Replacements in a minibinder against a Persicobacter ACT domain-containing protein

The target is an ACT domain-containing protein from Persicobacter, and the sequence shown may be just one of its domains.

Target sequence: MEKQFWITLFTDEGDNTLKSITDTFLSQEINIQQMSAKESLIPSLMQYDILVNLNPSAIKALQKGLSKLNTVHKALSYEPKEKSSSNTREKIKVALKAVVRKKQMIPMLSAS

Starting binder sequence: QKYRKGGLVEFERLPDGKIEVEIEFYKQPESSDRPEDRIIFAVVIEIVDTLEEAVEFVNRKKRKYLN

A model of the two together, with the target as the first chain:
């Protein structure tokens, strides 16, 4: 029993990123129904929005697998009815801010 | 005026199982973050048979238009 989910990814820009993402879906035999890839609000970060059909029990494993890709900084998943909700918009904003802060951090000598 | 180039990439799986790929290539003034200041300079659309072909098409067009 498959359902539709949206997945949002924040990634580095690069030729291999799109291939790595799509290879992950292919290796798990998950069909991509729609995808968009664009610059996020921060020009050095890409935003992927991907519509997939899969068994609900598999969404968290897919999300975790995508998050482990070298160029993927964050993965979020949500149902289509939640795409425009204020809760989903806030989750996306929080995720983007976290990625931006992480990329802008300079290693501290006292923390090494 | 300095510009940065970018692309909006969309895939859509069609009823027959093929994939429609569309890319809008744009330039945007480096002084602005407003989407309405983007200038679209190319749009490419292709229907391919597989996801692998779609990825190859995107990468080929990015090399052509974003150099």
């Amino acid at each position: 029993m498959e359902k539709q989910f949206w997945i949002t990814l924040f990634t580095d820009e690069g030729d291999n990123t799109l291939k790595s993402i799509t290879d992950t879906f292919l290796s798990q035999e998950i069909n991509i129904q729609q995808m968009s890839a664009k610059e996020s609000l921060i020009p050095s970060l890409m935003q992927y929005d991907i519509l997939v059909n899969l068994n609900p029990s598999a969404i968290k494993a897919l999300q975790k697998g995508l998050s482990k890709l070298n160029t993927v900084h964050k993965a979020l998943s949500y149902e289509p009815k939640e795409k425009s909700s204020s809760n989903t918009r806030e989750k996306i904003k929080v995720a983007l801010k976290a990625v931006v802060r992480k990329k802008q951090m300079i290693p501290m000598l006292s923390a090494s | 005026q300095k510009y940065r180039k970018g692309g909006l990439v969309e895939f859509e799986r069609l009823p027959d199982g093929k994939i429609e790929v569309e890319i809008e290539f744009y330039k945007q003034p480096e002084s602005s973050d407003r989407p309405e200041d983007r200038i679209i300079f190319a749009v490419v659309i292709e229907i391919v048979d597989t996801l692998e072909e779609a990825v190859e098409f995107v990468n080929r067009k990015k090399r052509k238009y974003l150099n």

All structures and binding changes described here are computational predictions, not experimental observations.

The first mutant is L51->M, in the binder's helix. The starting design, which serves as the baseline, cannot be placed on the target with confidence, so L51 has no reliable contacts. Predicted binding is essentially unchanged. The methionine version is just as uncertain in its placement, which leaves little to learn about this position from the comparison. The starting design remains the baseline.

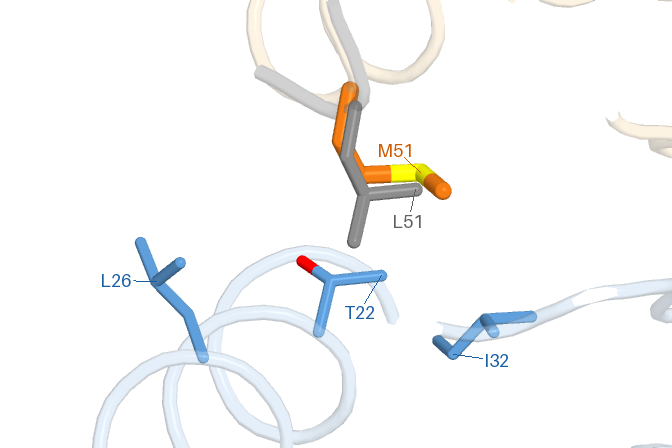
Binder replacement L51->M near target T22, L26 and I32, with the old side chain in gray, the new one in orange and target residues in blue. The close-ups each come from a single predicted structure, whose polar contacts are dashed; only those that persist from model to model count as bonds in the text.

V9->I adds a methyl group in the binder's first strand, where the valine likewise has no dependable contacts. The mutant scores above the baseline. There is now a credible complex, in which I9 forms a backbone hydrogen bond with target A37 and rests against that residue. Both valine and isoleucine are branched at the beta carbon and suit a strand, so the gain probably comes from the extra nonpolar bulk helping to seat the binder's strand alongside the target's. This mutant becomes the baseline.

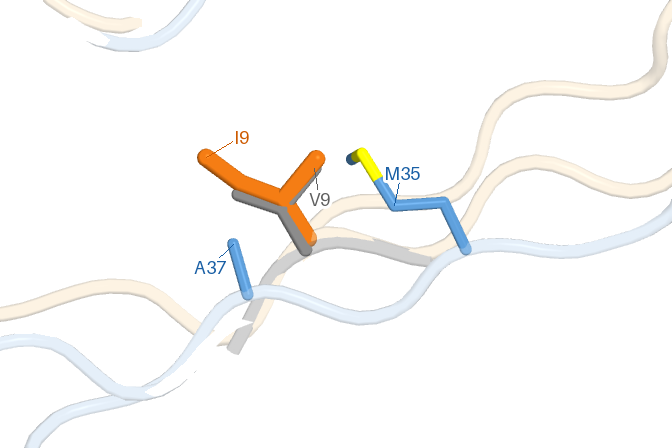
Binder replacement V9->I, shown with target M35 and A37.

L51->D puts a carboxylate in place of a binder leucine that now lies against T22 and L26 of the target's helix and I32 of a target loop. Predicted binding is sharply reduced. The binder no longer has a well-defined position on the target. A short, charged side chain is costly to strip of water, and this largely nonpolar patch probably offers little in return. L51 stays.

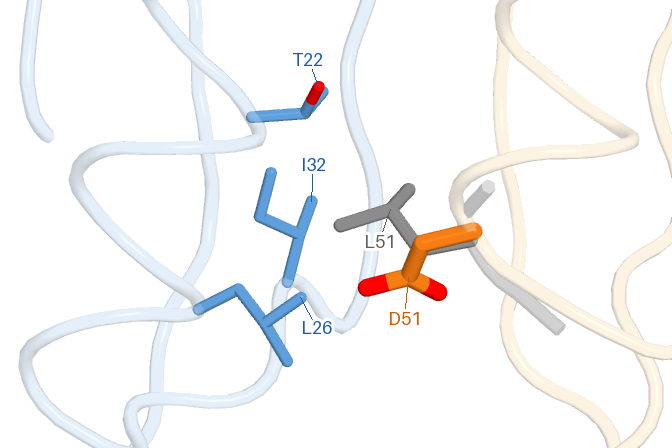
Binder replacement L51->D beside target T22, L26 and I32.

R4->Q changes a residue near the start of the binder's first strand, where the arginine forms a salt bridge with target E39. The predicted effect is strongly negative, and the complex again becomes too uncertain to interpret. Glutamine can donate hydrogen bonds, but it is shorter and uncharged. The result suggests that the charge pair with E39 helps anchor this end of the strand, and R4 is retained.

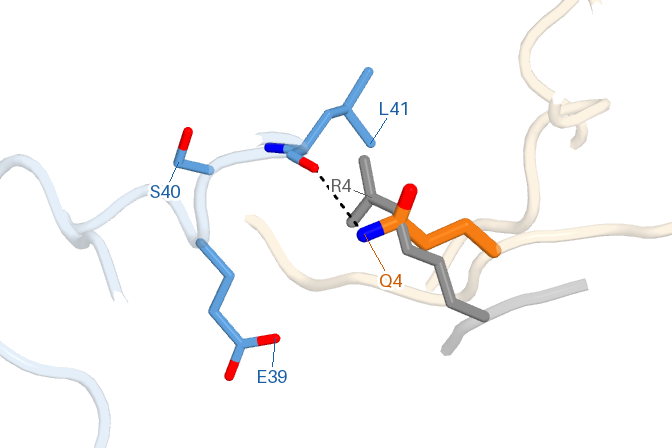
Binder replacement R4->Q, with target E39, S40 and L41.

L51->Y places an aromatic ring where the binder's leucine meets target T22, L26 and I32. This mutant scores far below the baseline. No reliable binding arrangement emerges, so tyrosine's contacts cannot be read. A plausible explanation is that the long, rigid ring and its hydroxyl do not fit a space that accommodates leucine. The baseline stands.

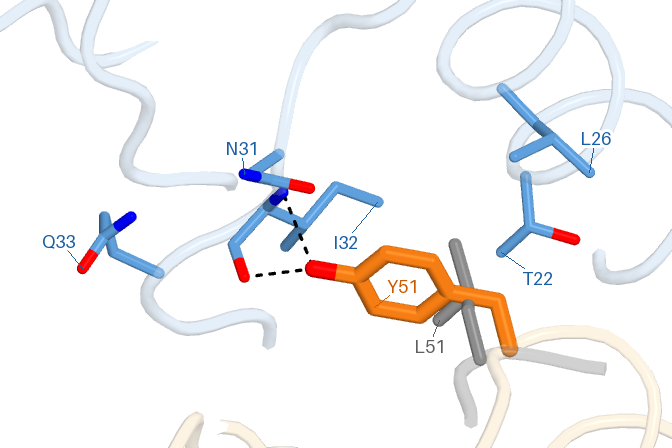
Binder replacement L51->Y among target T22, L26, N31, I32 and Q33.

E10->H/N59->H alters both the strand and the helix of the binder. E10 lies against target S36, while N59 only grazes target D15. The pair is predicted to be beneficial. H10 hydrogen-bonds to the backbone of target M35, and H59 both leans on D15 and hydrogen-bonds to its backbone. Histidine offers a flat surface together with hydrogen-bonding nitrogens, which may suit these polar spots. Either replacement could be responsible for the gain, and both enter the baseline.

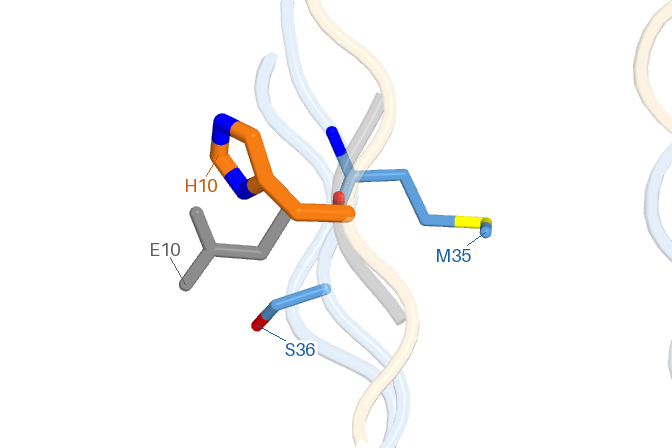
Binder replacement E10->H next to target M35 and S36.

L51->M is now made in a baseline with a defined interface, where the binder's leucine touches target T22, L26 and I32. This time the mutant is predicted to bind worse. Methionine keeps T22 and I32 but loses L26. It is similarly hydrophobic, yet its flexible, unbranched chain seems to cover the patch less fully than leucine does. The earlier neutral result probably reflects the lack of a settled interface to disturb. Leucine is kept.

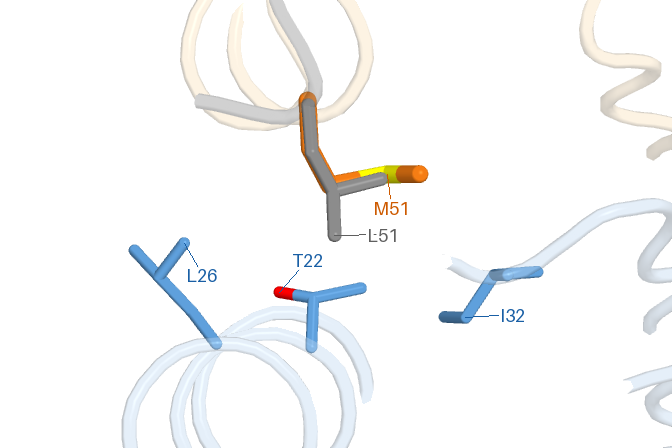
Binder replacement L51->M against target T22, L26 and I32.

R4->N/I9->F changes two residues of the binder's first strand: R4, the salt-bridge partner of target E39, and I9, which sits against target A37 and pairs with its backbone. Predicted binding is greatly reduced. N4 makes no lasting contact with the target. F9 preserves the interactions with A37 and also reaches target L18 and Y48, while binder V55 loses touch with target K19. Loss of the salt bridge could be enough, given R4->Q, but the larger ring may also shift the binder's helix. Its added contacts do not rescue the mutant, and neither replacement is adopted.

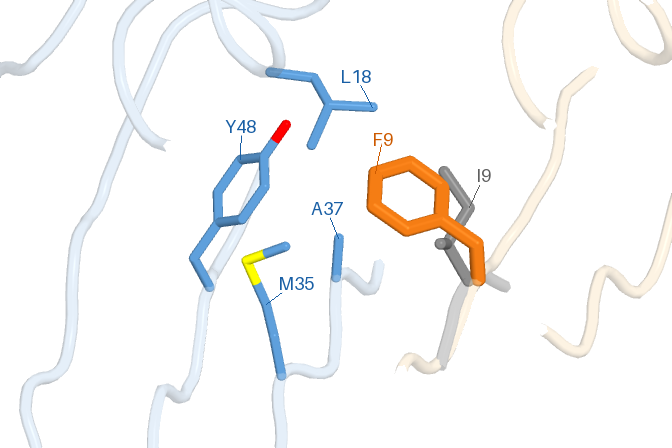
Binder replacement I9->F, drawn with target L18, M35, A37 and Y48.

R13->F sits farther along the same binder strand. The arginine lies against target N31 and Q33, hydrogen-bonds to the backbone of I32, and pairs its own backbone with that of Q33. The replacement is predicted to be highly deleterious. Phenylalanine keeps the backbone pairing and touches I32 and Q33, but the hydrogen bond to I32 and the contact with N31 disappear. Elsewhere, binder E12 gains contact and a hydrogen bond with target Q34, and binder E52 comes away from target L26. The target's loop appears to want a long side chain that can donate a hydrogen bond, which phenylalanine cannot do. R13 remains.

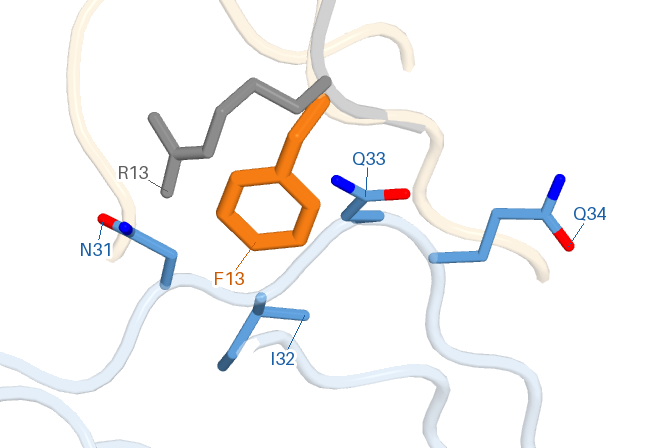
Binder replacement R13->F alongside target N31, I32, Q33 and Q34.

L8->I exchanges one isomer for another in the binder's first strand, at a residue lying against target K38. Predicted binding is improved. Isoleucine touches the same lysine, so the contacts do not explain the difference. One possibility is that beta branching favors the extended backbone needed for strand pairing. I8 is carried forward.

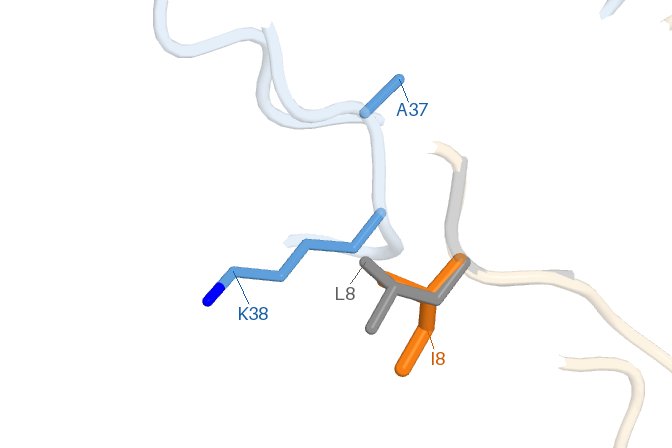
Binder replacement L8->I, with target A37 and K38.

E12->R/V55->I reverses a charge on the binder's strand and enlarges a side chain on its helix. E12 has only glancing contact with target Q33 and Q34, and V55 rests on target L18 and T22. The predicted effect is negative. R12 is as loosely engaged as the glutamate, and I55 touches the same residues as the valine, but binder L51 loses its contact with target I32. The extra bulk at 55 may nudge the helix out of place, although a cost from the arginine cannot be excluded. The baseline is left as it is.

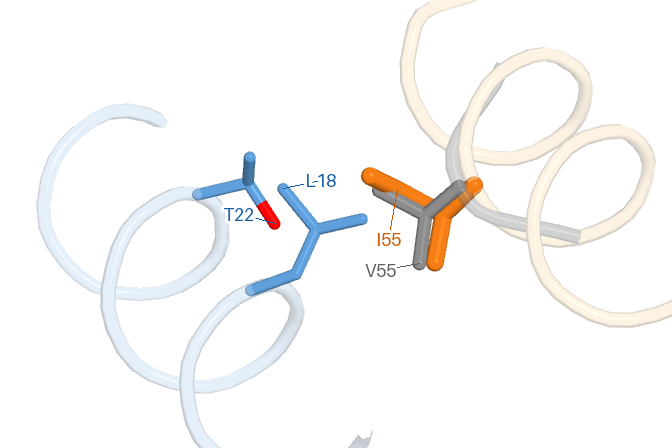
Binder replacement V55->I beside target L18 and T22.

E52->R reverses a charge on the binder's helix, where the glutamate touches target L26. The replacement is predicted to be roughly neutral. Arginine has no persistent contact with the target, which suggests that the glutamate's contact with L26 is worth little. That is reasonable, since neither charged group is a natural partner for leucine. E52 stays in the baseline.

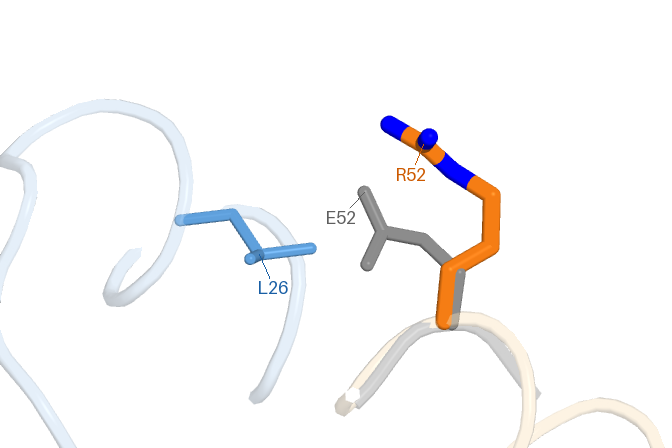
Binder replacement E52->R near target L26.

F11->A removes a ring from the middle of the binder's first strand. F11 lies against target M35 and shares a backbone hydrogen bond with it. The mutant scores below the baseline. Alanine maintains the hydrogen bond and still touches M35, so the partners are the same, but a methyl group buries much less nonpolar surface than a phenyl ring. The space left empty is the likely cost, and F11 is retained.

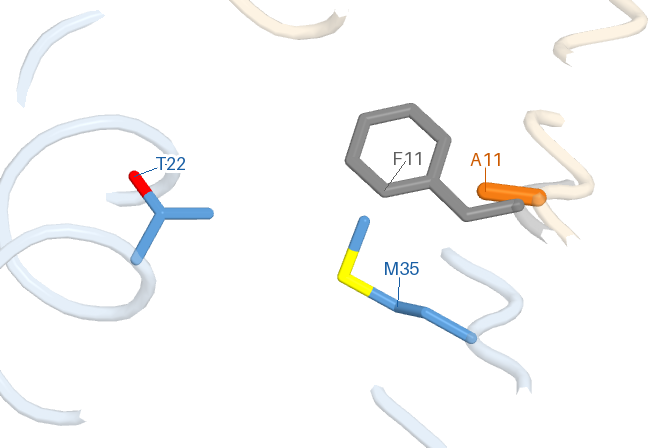
Binder replacement F11->A, shown with target T22 and M35.

F11->W enlarges the same binder residue, whose ring and backbone both engage target M35. This mutant is predicted to bind much worse, and its position on the target can no longer be trusted. The indole may be too large to fit while the strands remain paired. Together with the alanine result, this points to a site of limited size that phenylalanine fills well. The baseline keeps F11.

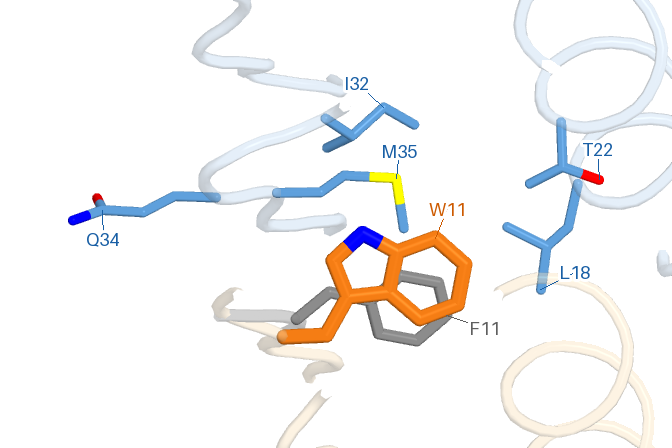
Binder replacement F11->W among target L18, T22, I32, Q34 and M35.

E12->L/E52->I swaps two binder glutamates for hydrophobic residues. E12, on the strand, just brushes target Q33 and Q34, and E52, on the helix, touches target L26. The predicted effect is positive. L12 settles against Q34, and I52 lies on L26. Leucine can cover the methylene groups of a glutamine, and isoleucine is a better chemical match for L26 than a charged residue is. The indifference to E52->R argues against relief of negative charge at 52 as the cause. The contributions of the two replacements cannot be separated, and both join the baseline.

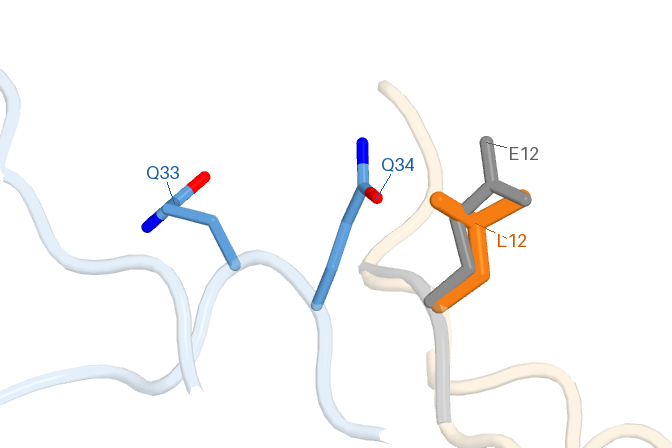
Binder replacement E12->L next to target Q33 and Q34.

V55->D/K62->N changes two residues of the binder's helix. V55 sits against target L18, K19 and T22, and K62 forms a salt bridge with target D15. The mutant scores far below the baseline. D55 stays against L18 and K19 but loses T22, and it forms no salt bridge with the lysine. N62 makes only a hydrogen bond to D15, while binder F11 gains contact with target L18. A carboxylate next to leucine and the loss of a charge pair are both plausible penalties, in unknown proportion. V55 and K62 are kept.

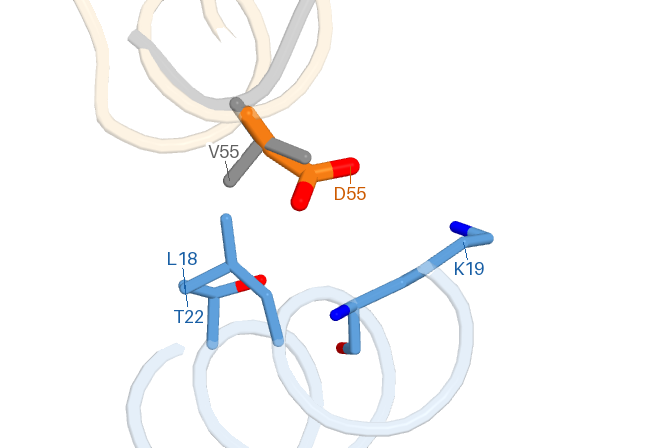
Binder replacement V55->D against target L18, K19 and T22.

R4->H/L51->S combines a replacement in the binder's strand, where R4 pairs with target E39, with one in its helix, where L51 covers target T22, L26 and I32. Predicted binding is steeply reduced. H4 hydrogen-bonds to E39 in place of the salt bridge, and the bridge from binder loop residue R38 to E39 is lost as well. S51 is left with only a faint contact to L26. A mostly neutral histidine is probably a poor substitute for arginine, and serine is probably too small and polar for the patch. Both readings agree with the earlier single replacements, though this mutant cannot apportion the loss. The baseline holds.

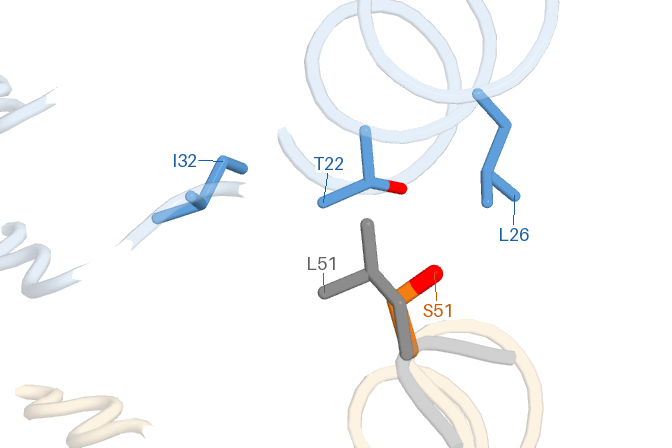
Binder replacement L51->S, with target T22, L26 and I32.

The best design overall carries L8->I/V9->I/E10->H/E12->L/E52->I/N59->H. It is predicted to bind far better than the starting design, and its interface is modelled with confidence.

Final binder sequence: QKYRKGGIIHFLRLPDGKIEVEIEFYKQPESSDRPEDRIIFAVVIEIVDTLIEAVEFVHRKKRKYLN

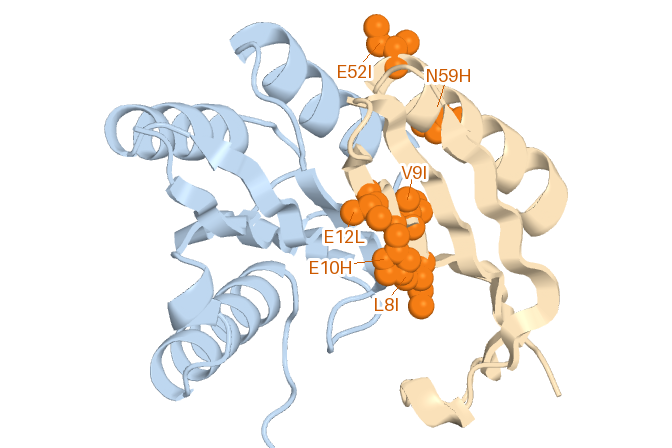
The whole final complex, with the target in pale blue, the binder in pale orange and the side chains that differ from the start as orange spheres.

The predictions favor a binder that lays a strand along target Q33 to E39 and a helix across target D15 to L26. On the strand, binder I9, F11 and R13 pair through their backbones with target A37, M35 and Q33. Isoleucine is preferred at 8, beside target K38, and at 9. Position 11 does best with phenylalanine, alanine apparently being too small and tryptophan too large. Leucine at 12 lies against target Q34, though its support comes from a paired replacement. H10 also arrives in a pair, and it has no steady target contact in the final model.

On the helix, the predictions favor medium-sized aliphatic side chains: leucine at 51 for target T22, L26 and I32, isoleucine at 52 for L26, and valine at 55 for L18, K19 and T22. Binder V58 also touches L18 but is not varied. Polar interactions border this core. Target E39 takes salt bridges from binder R4 and R38 and a hydrogen bond from binder Y26, target D15 engages binder H59 and K62, and binder R13 hydrogen-bonds to the backbone of target I32. The evidence for I52, V55, H59 and K62 rests on paired replacements.

The predictions most clearly disfavor removing the arginine at 4, putting phenylalanine at 13, resizing F11, and replacing L51 with a charged, aromatic or unbranched side chain. Mutants carrying phenylalanine at 9, isoleucine or aspartate at 55, or asparagine at 62 also fare worse, though each has a second replacement that may share the blame.